Client: What is the target?

Consultant: It is a HutD/Ves family protein from Sphingomonadaceae, possibly a single domain of it.

Client: Here are the starting sequences.

Target: MSGFTLLRAADRCPQPWKNGGGITSDVLVHPPGADMESFDWRISLAEVGQQGPFSAFPGVDRILTVIEGTLELEIDGARCRIDHGSPPHPFSGDASAYGWPGDGLVRDVNVMVRRAAGRAAVAREAVAARAVLDVAPQTVLVVMALDALSASVAGEDLALQPLDALLMPEPGTLHLQAPGTARFLSVRLMAAETGKAS

Minibinder, 76 residues: MADDDDDDAFEVIGPKDGELRVILPEEGQPSFTRRNAEIFDETLEELDGNPSLKEDFIAIMEEFAPDFMRAYRRRR

Where do they meet?

Consultant: Mainly along the target's stretch from Arg124 to Leu133, which is largely strand and mixes alanines with charged residues. The binder's second strand pairs with it through backbone hydrogen bonds, while its second helix covers the target's Ala126, Ala128, Thr181 and Arg183. The structures and binding effects here may be plausible, but all are computed and none is measured.

Client: Take the starting design as the template, meaning the best so far. What does Arg21Leu/Leu24Tyr do?

Consultant: It comes out far behind in the prediction, with no reliable pose. Arg21, on the binder's strand, forms a salt bridge with the target's Glu125 and lies against Ala131 and Leu133. Leucine cannot keep that bridge, though the edit at 24 may also contribute.

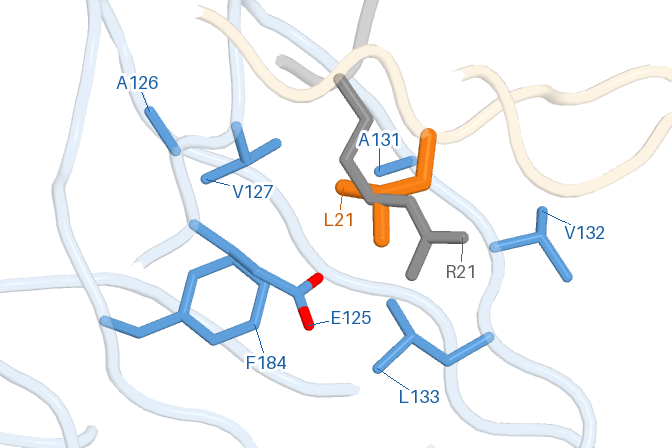
Arg21Leu near the target's Glu125, Ala131 and Leu133, with the old side chain gray, the new one orange and target residues blue. These views use one predicted model apiece and draw its polar contacts as dashes; the text follows the consensus of the predictions, so the two can differ.

Client: And Leu24Tyr alone, in the loop after that strand?

Consultant: This mutant is a much poorer predicted binder. Tyrosine keeps leucine's backbone pairing and packing with the target's Arg124, but the binder's Phe64 loses contact with Arg183. The bulky ring may disturb its neighbors.

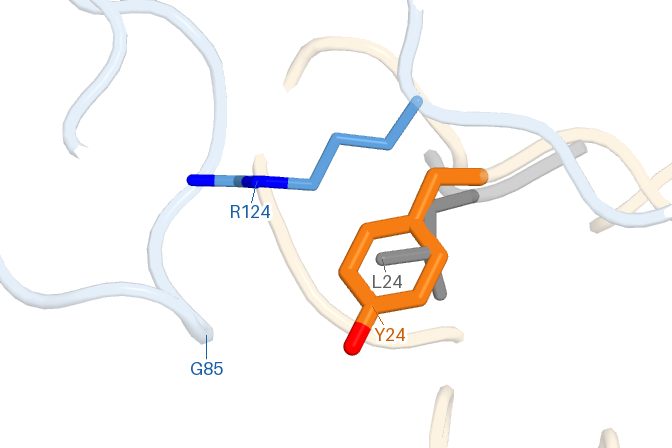
Leu24Tyr beside the target's Gly85 and Arg124.

Client: What about Glu26Phe, further along the loop?

Consultant: It is predicted to bind more weakly. Either side chain only grazes the target's Pro87, and the binder's Arg21 even gains a hydrogen bond to the Val132 backbone. The contacts don't explain the decline.

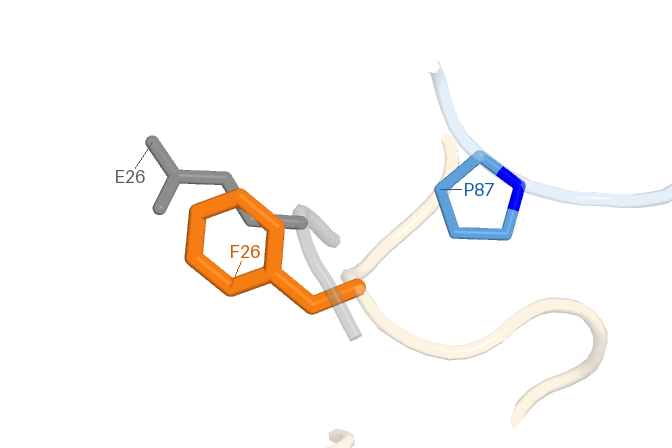
Glu26Phe near the target's Pro87.

Client: How does Leu24Ser/Phe64Ala fare?

Consultant: The pair is computed to be very unfavorable, and its placement is uncertain. Phe64, on the binder's helix, covers the target's Arg124, Glu125, Ala126 and Arg183, while Leu24 also leans on Arg124. Shrinking both probably removes too much nonpolar surface.

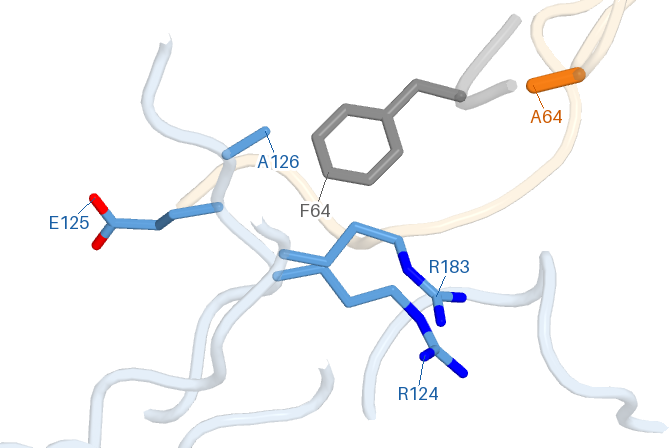
Phe64Ala, overlaid on the template's pose, with the target's Arg124, Glu125, Ala126 and Arg183.

Client: What happens with Arg21Glu/Glu63Lys?

Consultant: Predicted binding is far weaker, without a dependable pose. In the template, Arg21 pairs with the target's Glu125, and the helix residue Glu63 with the target's Arg183. Reversing both charges would turn attraction into repulsion at each.

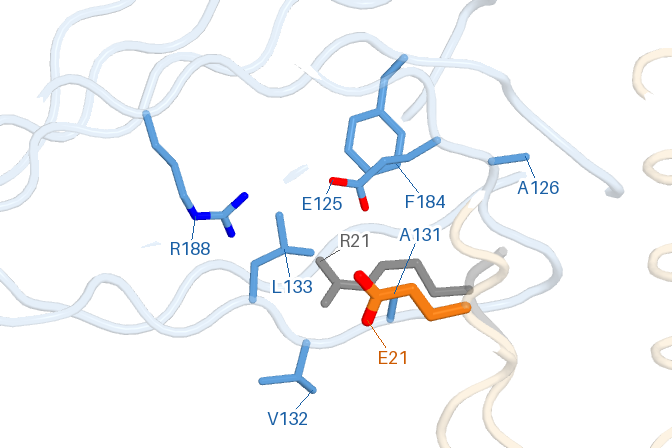
Arg21Glu, overlaid on the template's pose, near the target's Glu125, Leu133 and Arg188.

Client: And Glu26Ile/Leu53Arg?

Consultant: That mutant falls far behind in the prediction and has no convincing pose. The binder's Glu26 hardly reaches the target, but Leu53, on the helix, rests on the target's Ala128. A charged arginine may suit that nonpolar spot badly, although neither edit is isolated.

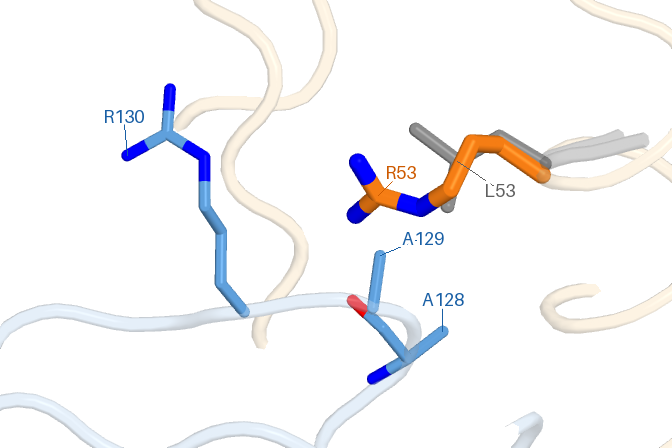
Leu53Arg, overlaid on the template's pose, by the target's Ala128, Ala129 and Arg130.

Client: What does Leu24Met give?

Consultant: It is a better predicted binder and becomes the template. Methionine retains the backbone pairing and packing with the target's Arg124. Elsewhere, the binder's Glu63 now lies against Arg183, and Arg21 hydrogen-bonds to the Val132 backbone. A slender, flexible chain may fit along Arg124 more easily than branched leucine or bulky tyrosine.

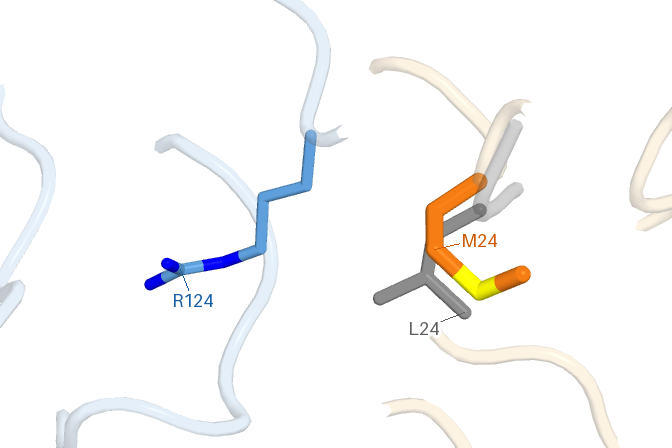
Leu24Met beside the target's Arg124.

Client: How about Ile23Leu/Ile60Leu?

Consultant: The mutant is predicted to bind much more weakly, with no trustworthy pose. The binder's Ile23 sits against the target's Glu125, and Ile60 against Ala126 and Thr181. Leucine is equally large and nonpolar but branches further from the backbone, so shape seems to matter at one or both positions.

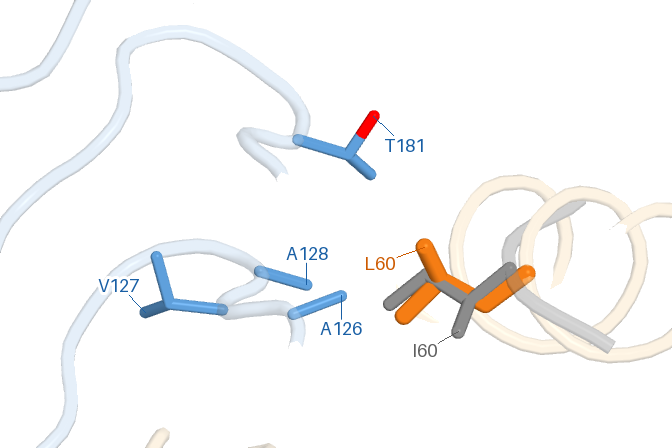
Ile60Leu near the target's Ala126, Ala128 and Thr181.

Client: And Ile60Asp/Phe64Leu, both on the helix?

Consultant: They are computed to be strongly unfavorable, leaving the pose unresolved. Aspartate would put a charge where the binder's Ile60 covers the target's Ala126 and Thr181, and burying charge is usually costly. Leucine also offers the Arg124 region less surface than phenylalanine.

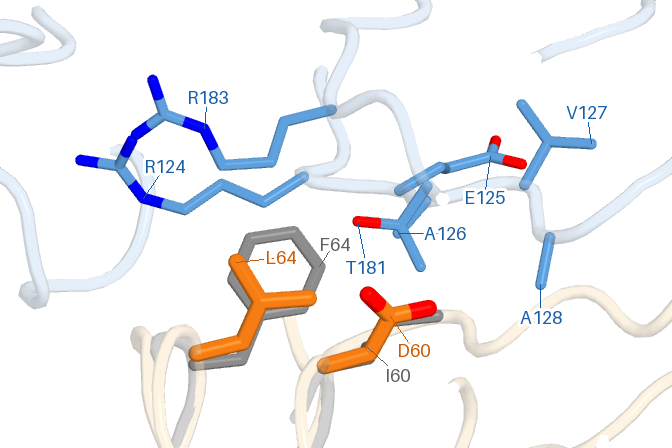
Ile60Asp/Phe64Leu, overlaid on the template's pose, with the target's Arg124, Ala126, Thr181 and Arg183.

Client: What comes of Ile23Ser/Asp56Asn?

Consultant: It makes a far poorer predicted binder. Position 23 still meets the target's Glu125, and helix position 56 still meets Ala128 and Thr181, but the binder's Met24 no longer packs against Arg124. Serine, small and less inclined to form strands, may loosen that segment; the lost charge at 56 could also matter.

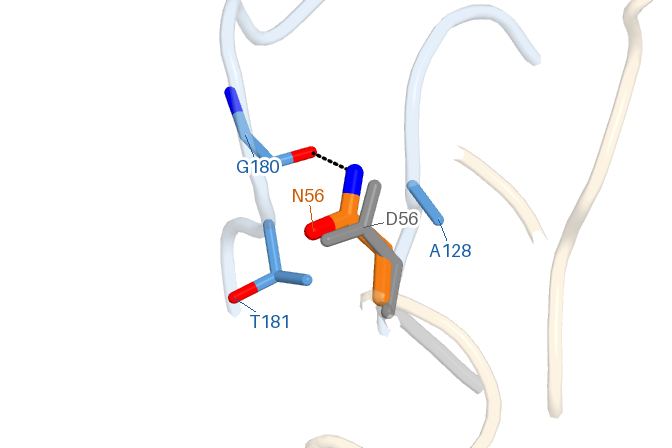
Asp56Asn by the target's Ala128, Gly180 and Thr181.

Client: What about Arg21Lys/Gln29Asp?

Consultant: The prediction puts it far behind, with no credible pose. Lysine keeps the positive charge but may not bond to both the target's Glu125 and the Val132 backbone as arginine's broad tip does. The binder's loop residue Gln29 also hydrogen-bonds to the Gly85 backbone and touches Pro87, which shorter aspartate may miss.

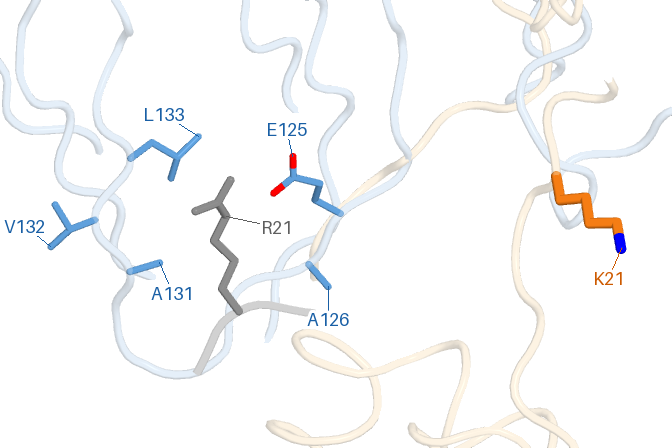
Arg21Lys, overlaid on the template's pose, near the target's Glu125, Val132 and Leu133.

Client: And the loop edits Gly18Asp/Glu27Met?

Consultant: Predicted binding is about unchanged, so the template stays. Asp18 makes a backbone hydrogen bond with the target's Arg130, which glycine only skims, and position 27 remains barely within reach of Pro87. An added bond need not improve a design.

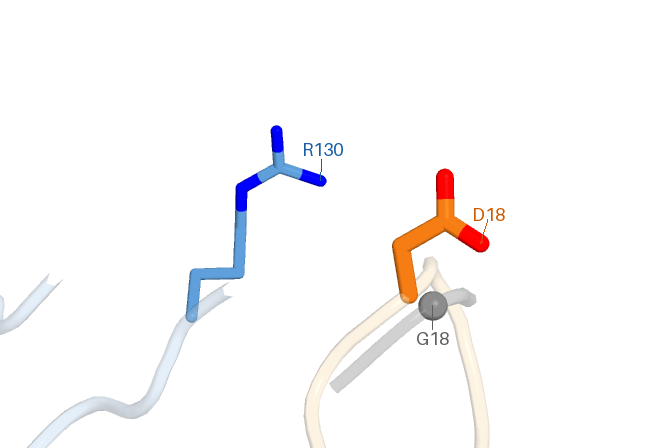
Gly18Asp beside the target's Arg130.

Client: How does Arg21Trp/Glu63Gln do?

Consultant: It is computed to be highly unfavorable, and no pose is well supported. Both new side chains are neutral, so the salt bridges to the target's Glu125 and Arg183 cannot form. Tryptophan's nonpolar surface apparently doesn't compensate.

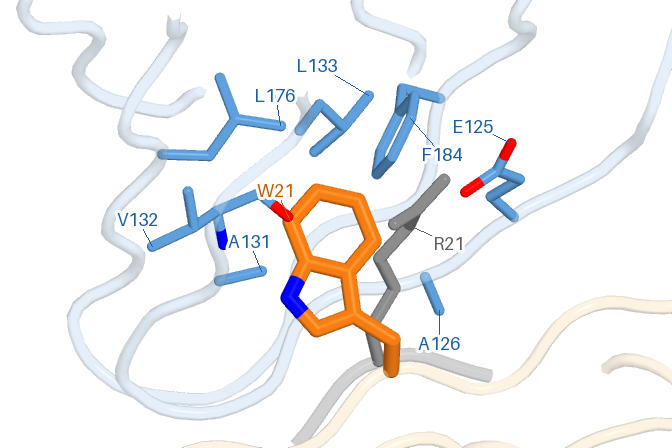
Arg21Trp, overlaid on the template's pose, near the target's Glu125, Leu133 and Phe184.

Client: What about Asp17Glu/Glu27Thr, in the loops flanking the strand?

Consultant: This mutant comes out ahead in the prediction, and both edits enter the template. The binder's Asp17 has a backbone hydrogen bond to the target's Arg130, which Glu17 merely brushes, while position 27 stays marginal to Pro87. These contacts don't account for the gain, and neither edit can be credited alone.

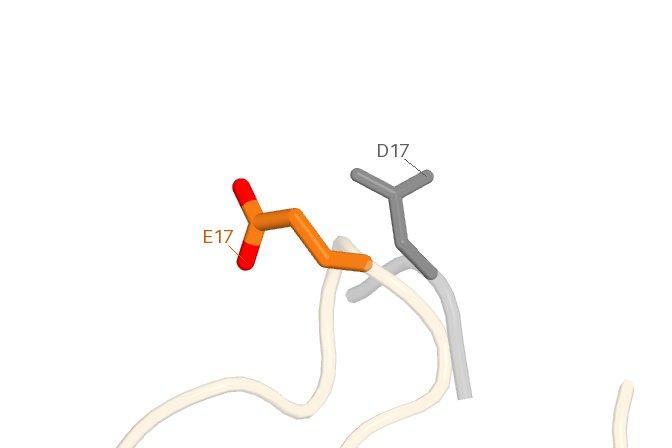
Asp17Glu, with no target residue close enough to be drawn.

Client: And Val22Ile/Leu53Tyr?

Consultant: It is predicted to bind far more weakly. Strand position 22 keeps its backbone pairing with the target's Ala126, but Tyr53 meets Ala129 instead of Ala128. The binder's Asp56, Glu63 and Phe64 lose packing with Ala128, Arg183 and Ala126 respectively, although Glu19 gains contacts at Ala131 and Val132. The extra bulk may shift the helix.

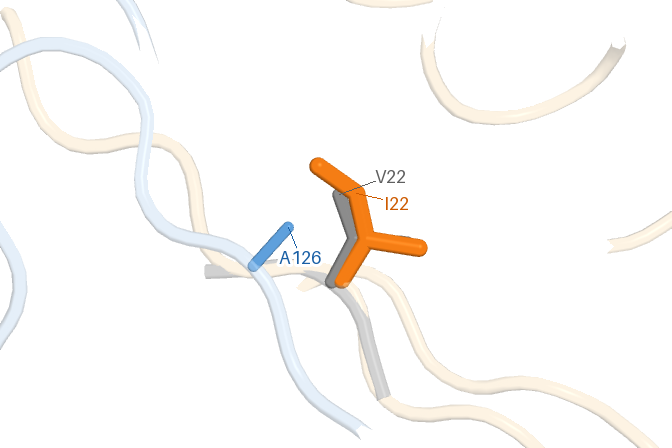
Val22Ile beside the target's Ala126.

Client: What does Glu63Asp/Phe64Arg do?

Consultant: It ends up far behind in the prediction. The shorter Asp63 loses the salt bridge to the target's Arg183. Arg64 touches Arg183 and hydrogen-bonds to the His84 backbone, but brings positive charge close to Arg124 and Arg183, where repulsion is likely. The binder's Met24 also loses its packing against Arg124.

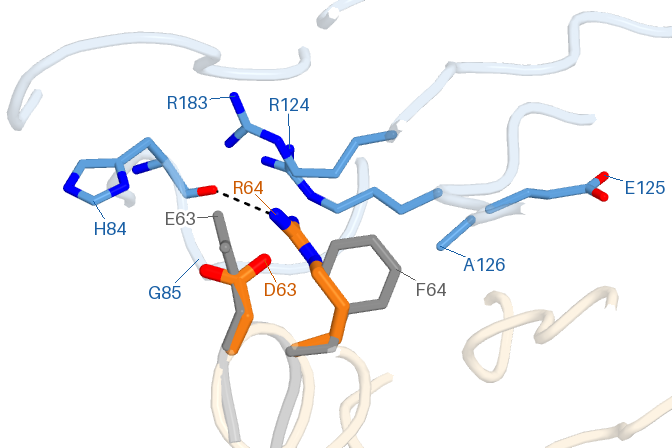
Glu63Asp/Phe64Arg near the target's His84, Arg124 and Arg183.

Client: How about Gln29Pro/Phe64Met?

Consultant: The pair is predicted to bind more tightly and is carried into the template. By now the binder's position 29 scarcely touches the target's Gly85, as glutamine or proline. Met64 keeps phenylalanine's contacts with Arg124 and Glu125 but gives up Ala126 and Arg183, and Glu63 loses its packing against Arg183. Proline may stiffen the loop, or methionine may fit more comfortably; the contacts don't settle it.

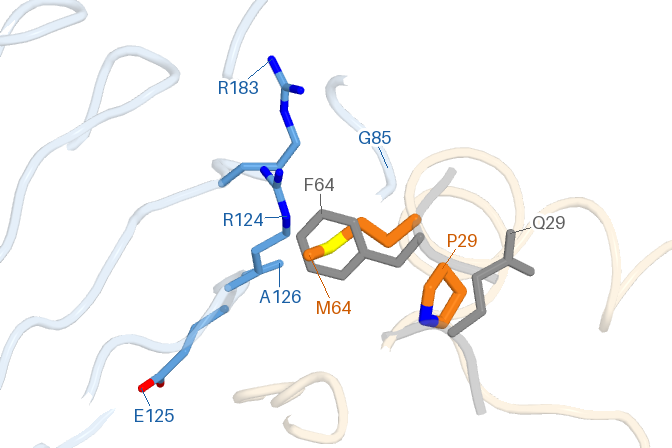
Gln29Pro/Phe64Met with the target's Gly85, Arg124, Glu125 and Arg183.

Client: And Glu19Tyr/Val22Arg?

Consultant: That is a much poorer predicted binder, lacking a reliable pose. The binder's loop residue Glu19 lies against the target's Arg130, and tyrosine removes a complementary charge. Arginine replaces compact Val22 opposite Ala126, possibly disrupting the strand pairing.

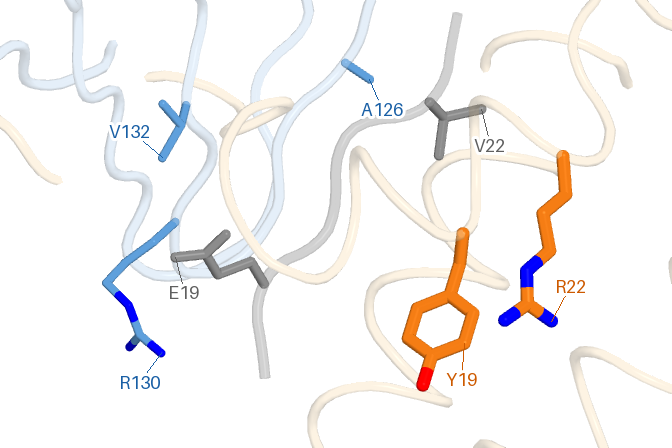
Glu19Tyr/Val22Arg, overlaid on the template's pose, near the target's Ala126, Arg130 and Val132.

Client: Which design is best overall?

Consultant: The one carrying Asp17Glu/Leu24Met/Glu27Thr/Gln29Pro/Phe64Met. It is a far better predicted binder than the start, and its interface is modelled with confidence.

Its sequence is: MADDDDDDAFEVIGPKEGELRVIMPETGPPSFTRRNAEIFDETLEELDGNPSLKEDFIAIMEEMAPDFMRAYRRRR

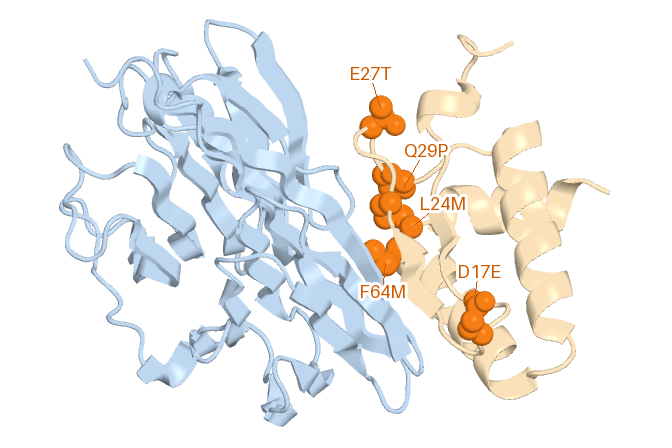
The final complex, with the target pale blue, the binder pale orange and side chains that differ from the start as orange spheres.

Client: So what does this target want from a binder?

Consultant: The predictions favor backbone pairing from the binder's Leu20, Val22 and Met24 to the target's Arg130, Ala128, Ala126 and Arg124. They favor keeping Arg21 opposite the target's Glu125 and Glu63 opposite Arg183. Nonpolar side chains of the right shape supply much of the packing: Ile23 against Glu125, Leu53 against Ala128, Ile60 against Ala126 and Thr181, and flexible methionines at 24 and 64 along Arg124. The binder's loop positions 17, 18, 27 and 29 appear more tolerant.

The predictions argue against breaking the salt bridges, placing aromatic rings at 24 or 26, crowding or charging the surface over the target's alanines, and bringing positive charge near Arg124 and Arg183. Most of this advice rests on paired edits, so the evidence is clearest at positions 24 and 26, where single edits are compared.